Side chains at the interface of a minibinder and a Pcc1-like subunit

The binder covers a strand edge and the neighbouring helix face of its target, the Pcc1-like subunit of the KEOPS complex from Methanosarcinales. The strand offers backbone hydrogen bonds, while the helix presents hydrophobic side chains mixed with charged ones. All structures and outcomes here are computed predictions, not laboratory measurements.

Target sequence: MKMYCTIEFREVENPEIAEIVAKSLSPDNLRNIETNIDTDNISIRISTEKITSLIATVDDYLMNAKIAEDILRDIKNK

Starting binder, 73 residues: RRLLPVPRRIRRAFRRLARRISRRLRRYWPGSSVAIDAIYIDEEGRYVLELRRNGSFDFRMTVDEEELLEDEQ

The predicted pose of the binder on its target:
Amino acid sequence: MKMYCTIEFREVENPEIAEIVAKSLSPDNLRNIETNIDTDNISIRISTEKITSLIATVDDYLMNAKIAEDILRDIKNK
Amino acid sequence: RRLLPVPRRIRRAFRRLARRISRRLRRYWPGSSVAIDAIYIDEEGRYVLELRRNGSFDFRMTVDEEELLEDEQ
Repeated sequence: MKMYCTIEFREVENPEIAEIVAKSLSPDNLRNIETNIDTDNISIRISTEKITSLIATVDDYLMNAKIAEDILRDIKNK
Repeated sequence: RRLLPVPRRIRRAFRRLARRISRRLRRYWPGSSVAIDAIYIDEEGRYVLELRRNGSFDFRMTVDEEELLEDEQ
């Protein structure tokens, strides 16, 4: 049984966050993760066989997105 | 008007998934929430869940689960 999850970023104001996160996710650890980076959109397609694996991957993505957001915010605020 | 409504088992699974994702989102952004924006079947026959986050970040998540209910494997 296969499940697919696509996460799309519509954040025009902060495209750097999505790019940083996509580069931080290791495809070597999760062979079923595909990252597509475009000039207007960044999407991540996750393929898993279990919902628990999907949730774990989403959690990992969100953690990296928070880290990227905090780094960018600190740079702007100094 | 819809030719194929989403089965109740799929709707229930999507609601549970949305709650689990919303809980994980609040782990990193307290006070945030996601709402189910749509549940439908796309042109390729895949079940789609769309979530929308309120606030300054827009976040759309599409989940395709075409094989979930075939054989209970």

The binder's first helix lies against the target helix, its third strand pairs with the target strand, and its second helix meets the target's N-terminus. Each step mutates the best design so far, called the parent.

1. Y28S and D64R replace a helix tyrosine touching target Asp59, Leu62, Met63 and Lys66, and a loop aspartate whose backbone pairs with target Tyr4. The variant ranks worse and is dropped. It cannot be placed reliably on the target. Losing the ring's broad contact is a plausible cause, though neither mutation is tested alone.

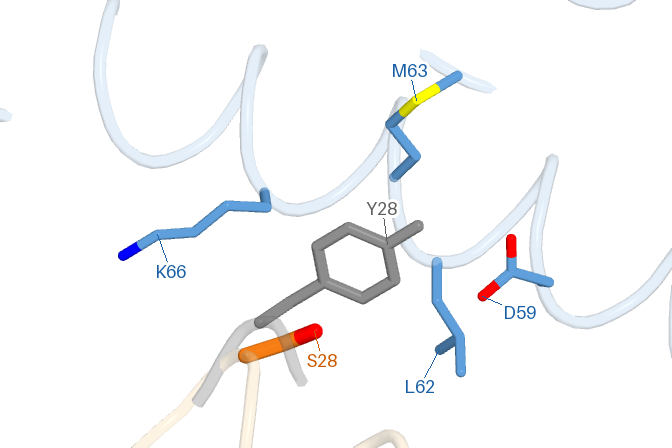
Y28S laid onto the parent's pose, with the old side chain gray, the new one orange and target Asp59, Leu62, Met63 and Lys66 blue. Dashes in these pictures mark polar contacts in a single prediction; some don't hold up in repeat predictions, and the text doesn't count them.

2. R20W changes a first-helix arginine resting on target Ile55, and L68Y a second-helix leucine with no steady contact. Predicted affinity falls, so the start remains the parent. The binding pose becomes uncertain; one or both rings may be too bulky.

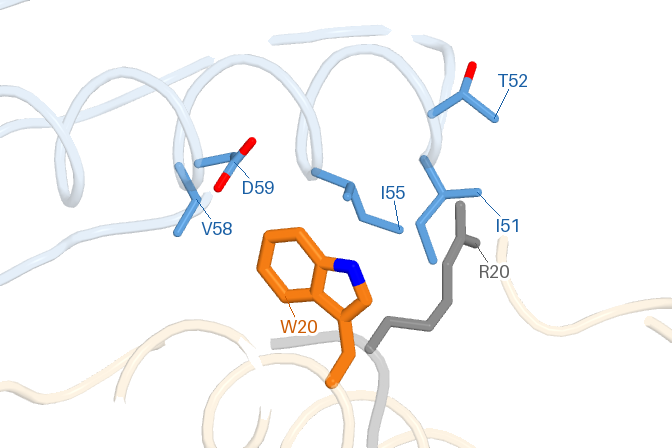
R20W beside target Ile51, Thr52, Ile55, Val58 and Asp59.

3. M61F alters a third-strand methionine lying against target Cys5. The mutation is predicted to boost binding and is carried forward. The phenylalanine reaches target Leu54 as well as Cys5. The pose shifts, bringing binder Leu17 onto target Ile51 and pairing the backbones of binder Asp58 and Arg60 with target Glu8 and Thr6. A rigid ring probably fills the space between the target's strand and helix better.

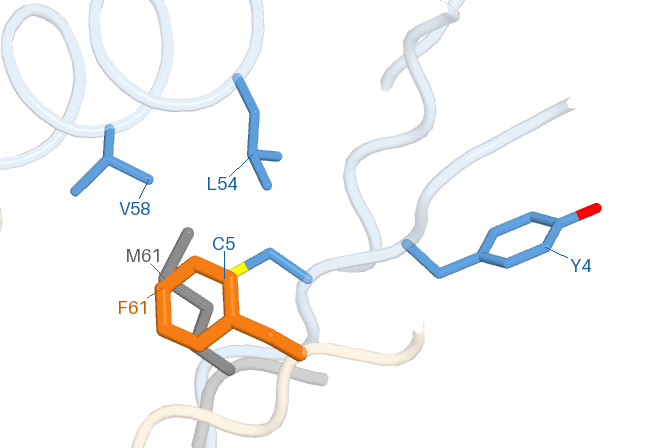
M61F near target Cys5, Leu54 and Val58, with the old binder laid onto the new pose.

4. W29Y replaces a loop tryptophan touching target Leu62, Ala65, Lys66 and Glu69. The variant ranks about the same and is not kept. Tyrosine gives up the first two contacts but still hydrogen-bonds to Glu69 and adds a bond to the Lys66 backbone, which may offset the lost packing.

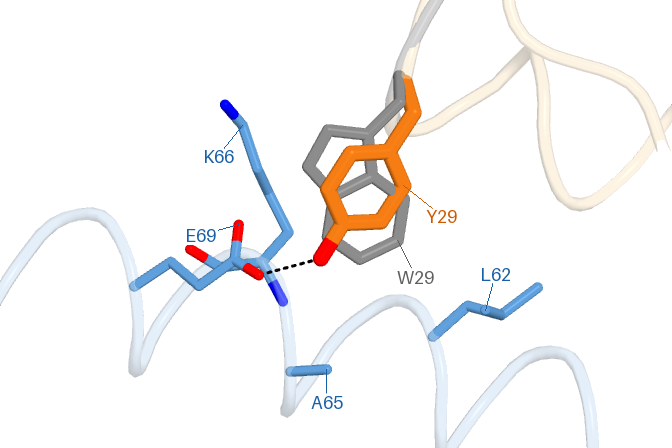
W29Y against target Leu62, Ala65, Lys66 and Glu69.

5. R60P removes a strand arginine that pairs with the target Thr6 backbone and forms a salt bridge with target Glu8; E67N changes a second-helix glutamate on target Met3. Predicted affinity falls sharply, and the parent stands. The Thr6 and Met3 contacts survive, but the salt bridge goes and binder Trp29 stops packing against target Glu69. Proline, lacking an amide hydrogen, may strain the strand, although E67N could share the blame.

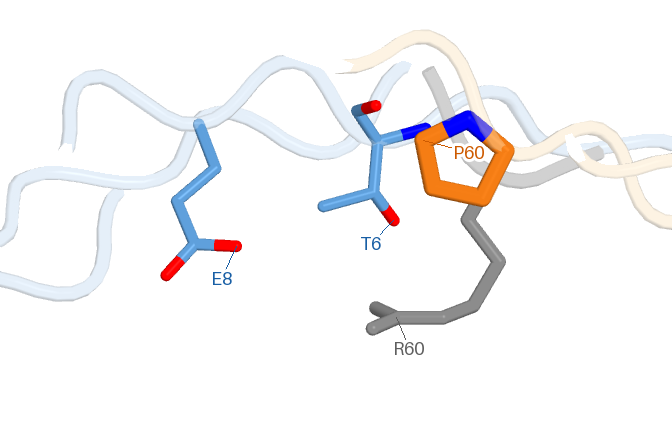
R60P opposite target Thr6 and Glu8.

6. R24K swaps a first-helix arginine that touches target Ile55 and forms a salt bridge with target Asp59. The variant ranks better and becomes the parent. Lysine keeps the bridge and leaves Ile55. Binder Phe59, Phe61 and Asp64 gain contacts with target Leu62, Val58 and Met3, respectively, while others lapse, including binder Arg27's bridge to Asp59. The slimmer cation may let the hydrophobic surfaces settle together.

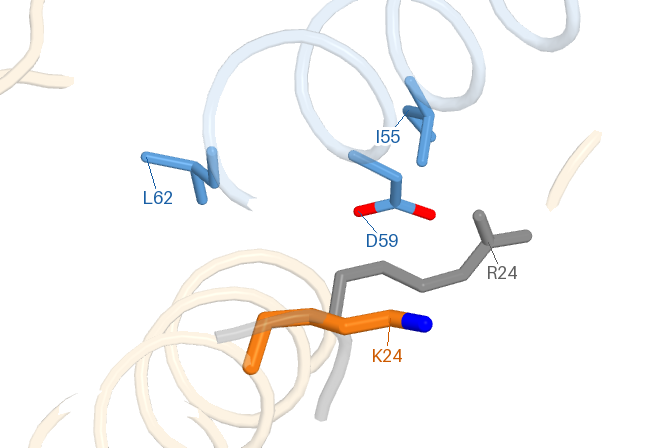
R24K beside target Ile55, Asp59 and Leu62.

7. T62E changes a strand threonine paired with target Tyr4, and E67A a glutamate that touches target Met3 and Ile51 and hydrogen-bonds to the Ile51 backbone. The pair is predicted to impair binding and is discarded. Binder Glu62 keeps the pairing and adds a salt bridge to target Arg45, but the alanine reaches only Met3. Losing the hold on Ile51 probably outweighs the new bridge.

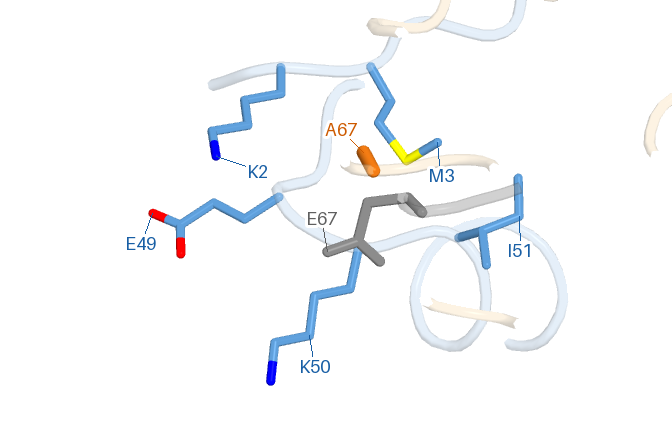
E67A near target Met3, Lys50 and Ile51.

8. K24R restores arginine opposite target Asp59, while E67A again removes the glutamate spanning target Met3 and Ile51. The variant ranks worse, leaving the parent in place. Arginine regains target Ile55, binder Phe59 leaves target Leu62, and the alanine makes no bond to Ile51. Given steps 6 and 7, both mutations may contribute.

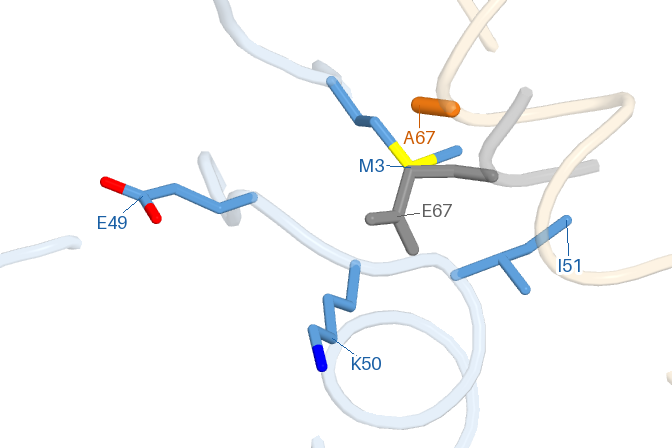
E67A with target Met3, Glu49, Lys50 and Ile51.

9. R53S replaces a second-strand arginine with no lasting target contact, and F57I a third-strand phenylalanine that only grazes target Glu8 and Arg10. Predicted affinity rises, and both mutations are kept. The isoleucine sits against target Phe9, and binder Gly55 and Ser56 now engage Arg10. The new serine makes no steady contact. A β-branched residue may suit this strand, but the two effects cannot be separated.

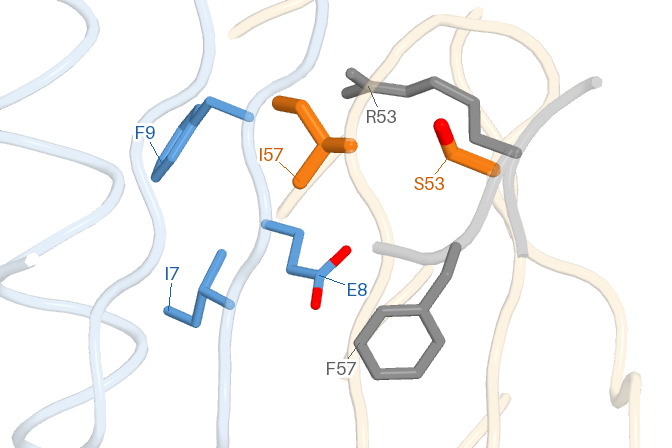
F57I and R53S with target Ile7, Glu8 and Phe9, the old binder laid onto the new pose.

10. R60T and T62L alter strand residues that lie against target Thr6 and Tyr4, respectively, and pair with their backbones. Predicted binding is essentially unchanged, and the parent stays. Both pairings persist, and leucine still covers Tyr4, though threonine loses the packing on Thr6. These positions seem to act mainly through their backbones.

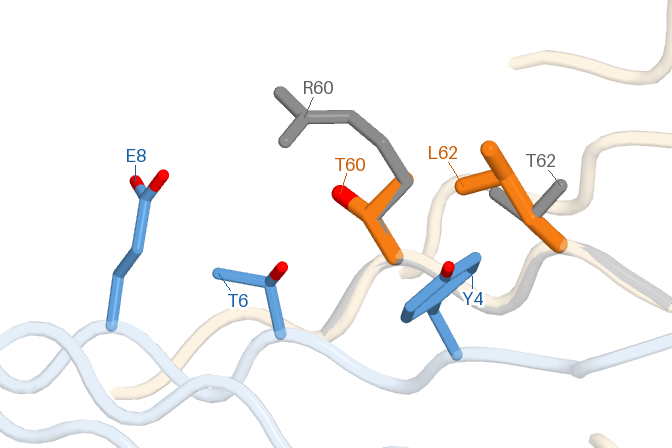
R60T and T62L across from target Tyr4, Thr6 and Glu8.

11. D58P replaces a strand aspartate that pairs with the target Glu8 backbone and forms a salt bridge with target Arg10. The variant ranks far worse and is rejected. Proline loses both interactions, and the pose shifts so that binder Arg60 pairs with Glu8 instead. Its inability to donate a backbone hydrogen bond probably upsets the strand register.

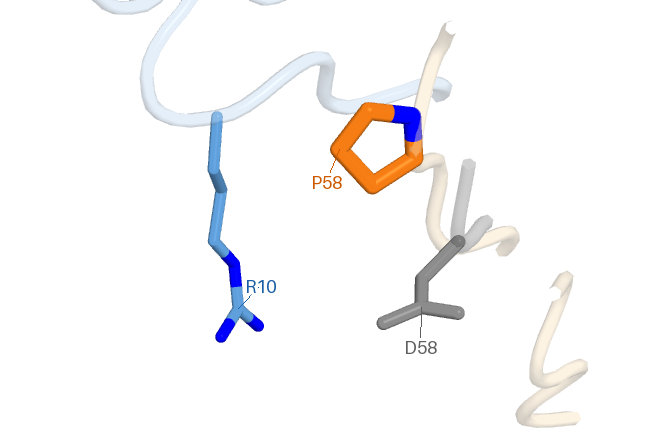
D58P near target Arg10, with the old binder laid onto the new pose.

12. D64Y changes the loop aspartate that now rests on target Met1 and Met3. Predicted affinity holds about level, so the parent is retained. Tyrosine touches the same methionines, while binder Arg46 and Glu67 lose hydrogen bonds to the target backbone. The ring's larger surface may compensate.

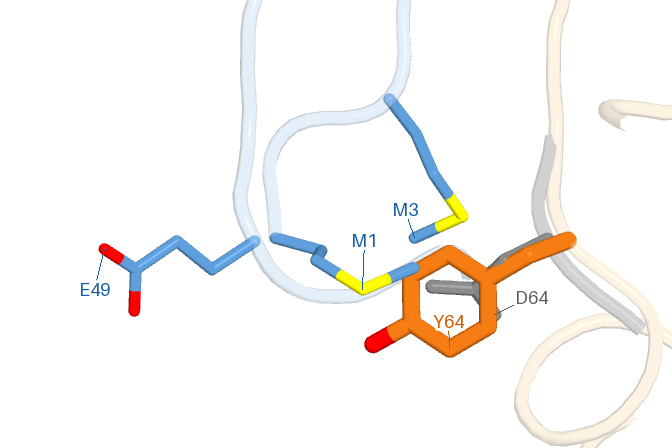
D64Y beside target Met1, Met3 and Glu49.

13. E67V replaces the glutamate that contacts target Met3, Lys50 and Ile51 and bonds to the Ile51 backbone. The mutation is predicted to diminish binding and is dropped. Valine touches only Met3; binder Arg46 also loses target Lys2 and Tyr4, and binder Phe61 loses target Val58. This isolated change suggests that glutamate's reach and hydrogen-bond acceptor secure this end of the interface.

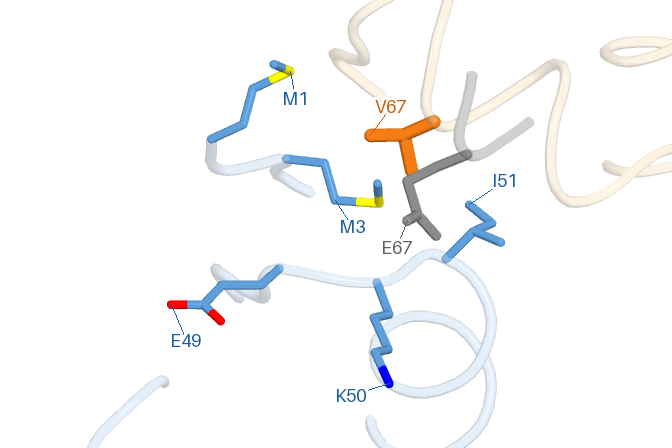
E67V near target Met3, Lys50 and Ile51.

14. G55D alters a loop glycine whose backbone bonds to target Arg10, and T62Y the threonine opposite target Tyr4. The variant ranks level with the parent, which stays. The aspartate finds no steady partner, while tyrosine preserves both pairing and packing with Tyr4. The loop bond appears dispensable, unless the ring makes up for it.

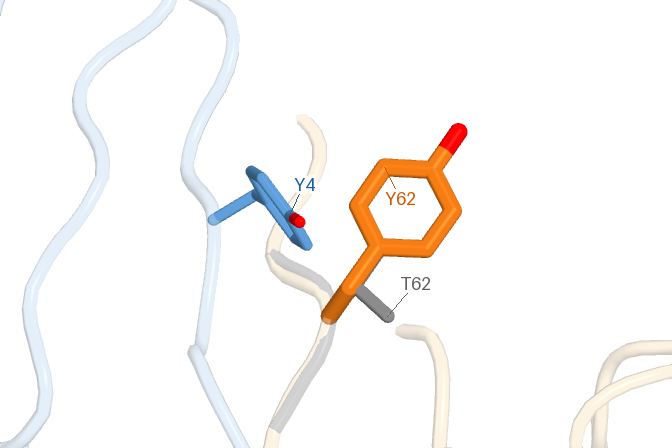
T62Y against target Tyr4.

15. T62Y, again opposite target Tyr4, comes with D71F, at a second-helix aspartate touching target Ile51. Predicted affinity hardly moves, and neither is kept. The phenylalanine extends to target Ile55, but binder Phe61 loses target Val58, so one hydrophobic contact may simply replace another.

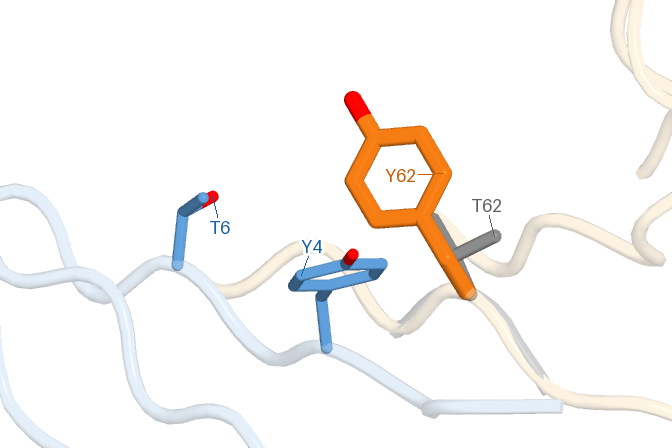
T62Y with target Tyr4 and Thr6.

16. R20K changes the first-helix arginine lying on target Ile55. The ranking is about the same, and the parent remains. The new lysine only brushes Ile55, but binder Lys24 takes up that contact, perhaps covering the loss.

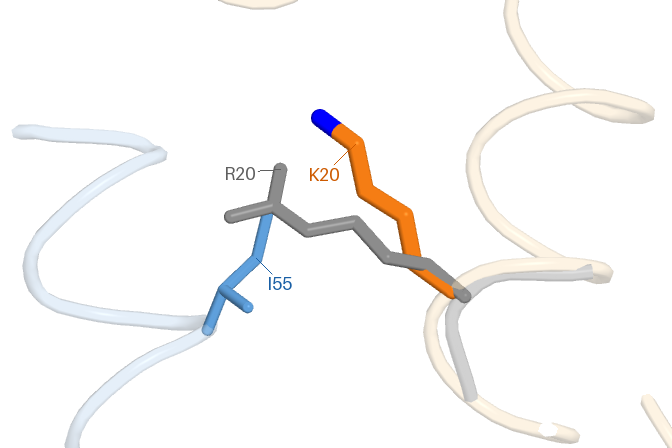
R20K beside target Ile55.

17. D58G removes the aspartate engaging target Glu8 and Arg10, and E67R reverses the charge beside target Met3, Lys50 and Ile51. Together they are predicted to impair binding and are set aside. Glycine keeps the backbone pairing without the salt bridge. The new arginine stays on Met3 but bonds to the backbones of target Met1 and Glu49 instead of Ile51. Either lost carboxylate could be responsible.

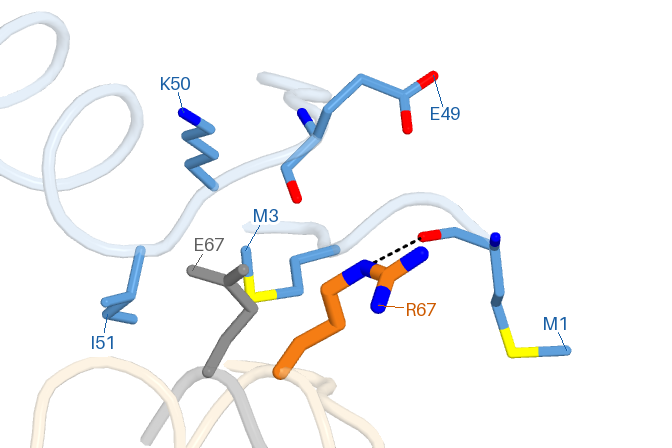
E67R among target Met1, Met3, Glu49, Lys50 and Ile51.

18. R46F replaces a second-strand arginine that touches target Met1 and Tyr4 and bonds to the target Lys2 backbone; R60E changes the arginine paired with target Thr6. Predicted binding is about unchanged, and neither is adopted. The phenylalanine merely skims Lys2, while glutamate keeps the Thr6 pairing. The contacts do not explain why the losses cost so little.

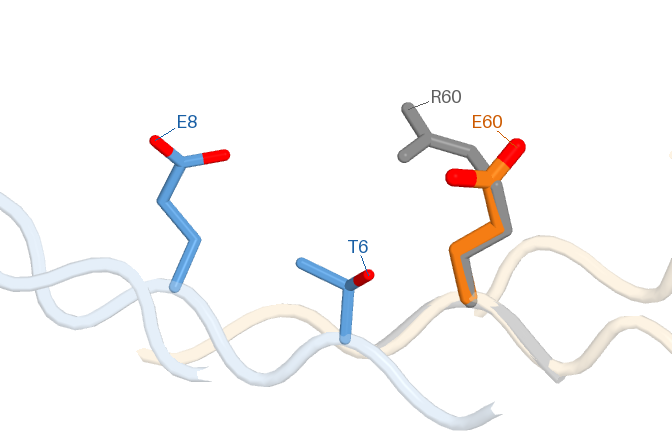
R60E opposite target Thr6 and Glu8.

The best design comes from step 9. It carries R24K, R53S, F57I and M61F, ranks far better than the start and has a confidently predicted interface.

Final sequence: RRLLPVPRRIRRAFRRLARRISRKLRRYWPGSSVAIDAIYIDEEGRYVLELRSNGSIDFRFTVDEEELLEDEQ

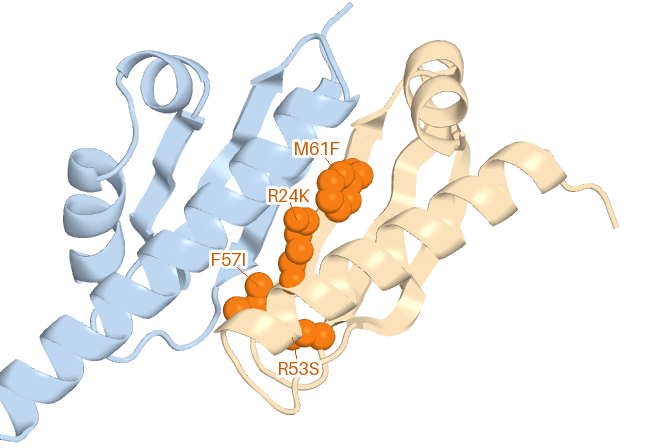
The whole final complex, with the target pale blue, the binder pale orange and side chains that differ from the start as orange spheres.

The predictions favor a binder strand that pairs through positions 58, 60 and 62 with target Glu8, Thr6 and Tyr4. The alternating side chains should be hydrophobic: binder Phe61 against target Cys5, Leu54 and Val58, binder Phe59 against target Ile7 and Leu62, and binder Ile57, tested only alongside R53S, against target Phe9. Acidic residues are favored on either side, with binder Asp58 meeting target Arg10 and binder Glu67 reaching the target Ile51 backbone.

On the helix face, lysine is preferred to arginine at binder position 24, opposite target Asp59. Aromatic residues at binder positions 28 and 29 cover the patch around target Leu62 and Lys66, with tryptophan or tyrosine serving at 29. Binder positions 46, 55, 60, 62, 64 and 71 accept some substitutions without predicted gain. The predictions argue against proline in the pairing strand and against replacing binder Glu67. Less certainly, because the evidence comes from paired mutations, they also disfavor a small residue at binder position 28 and bulky rings at 20 or 68.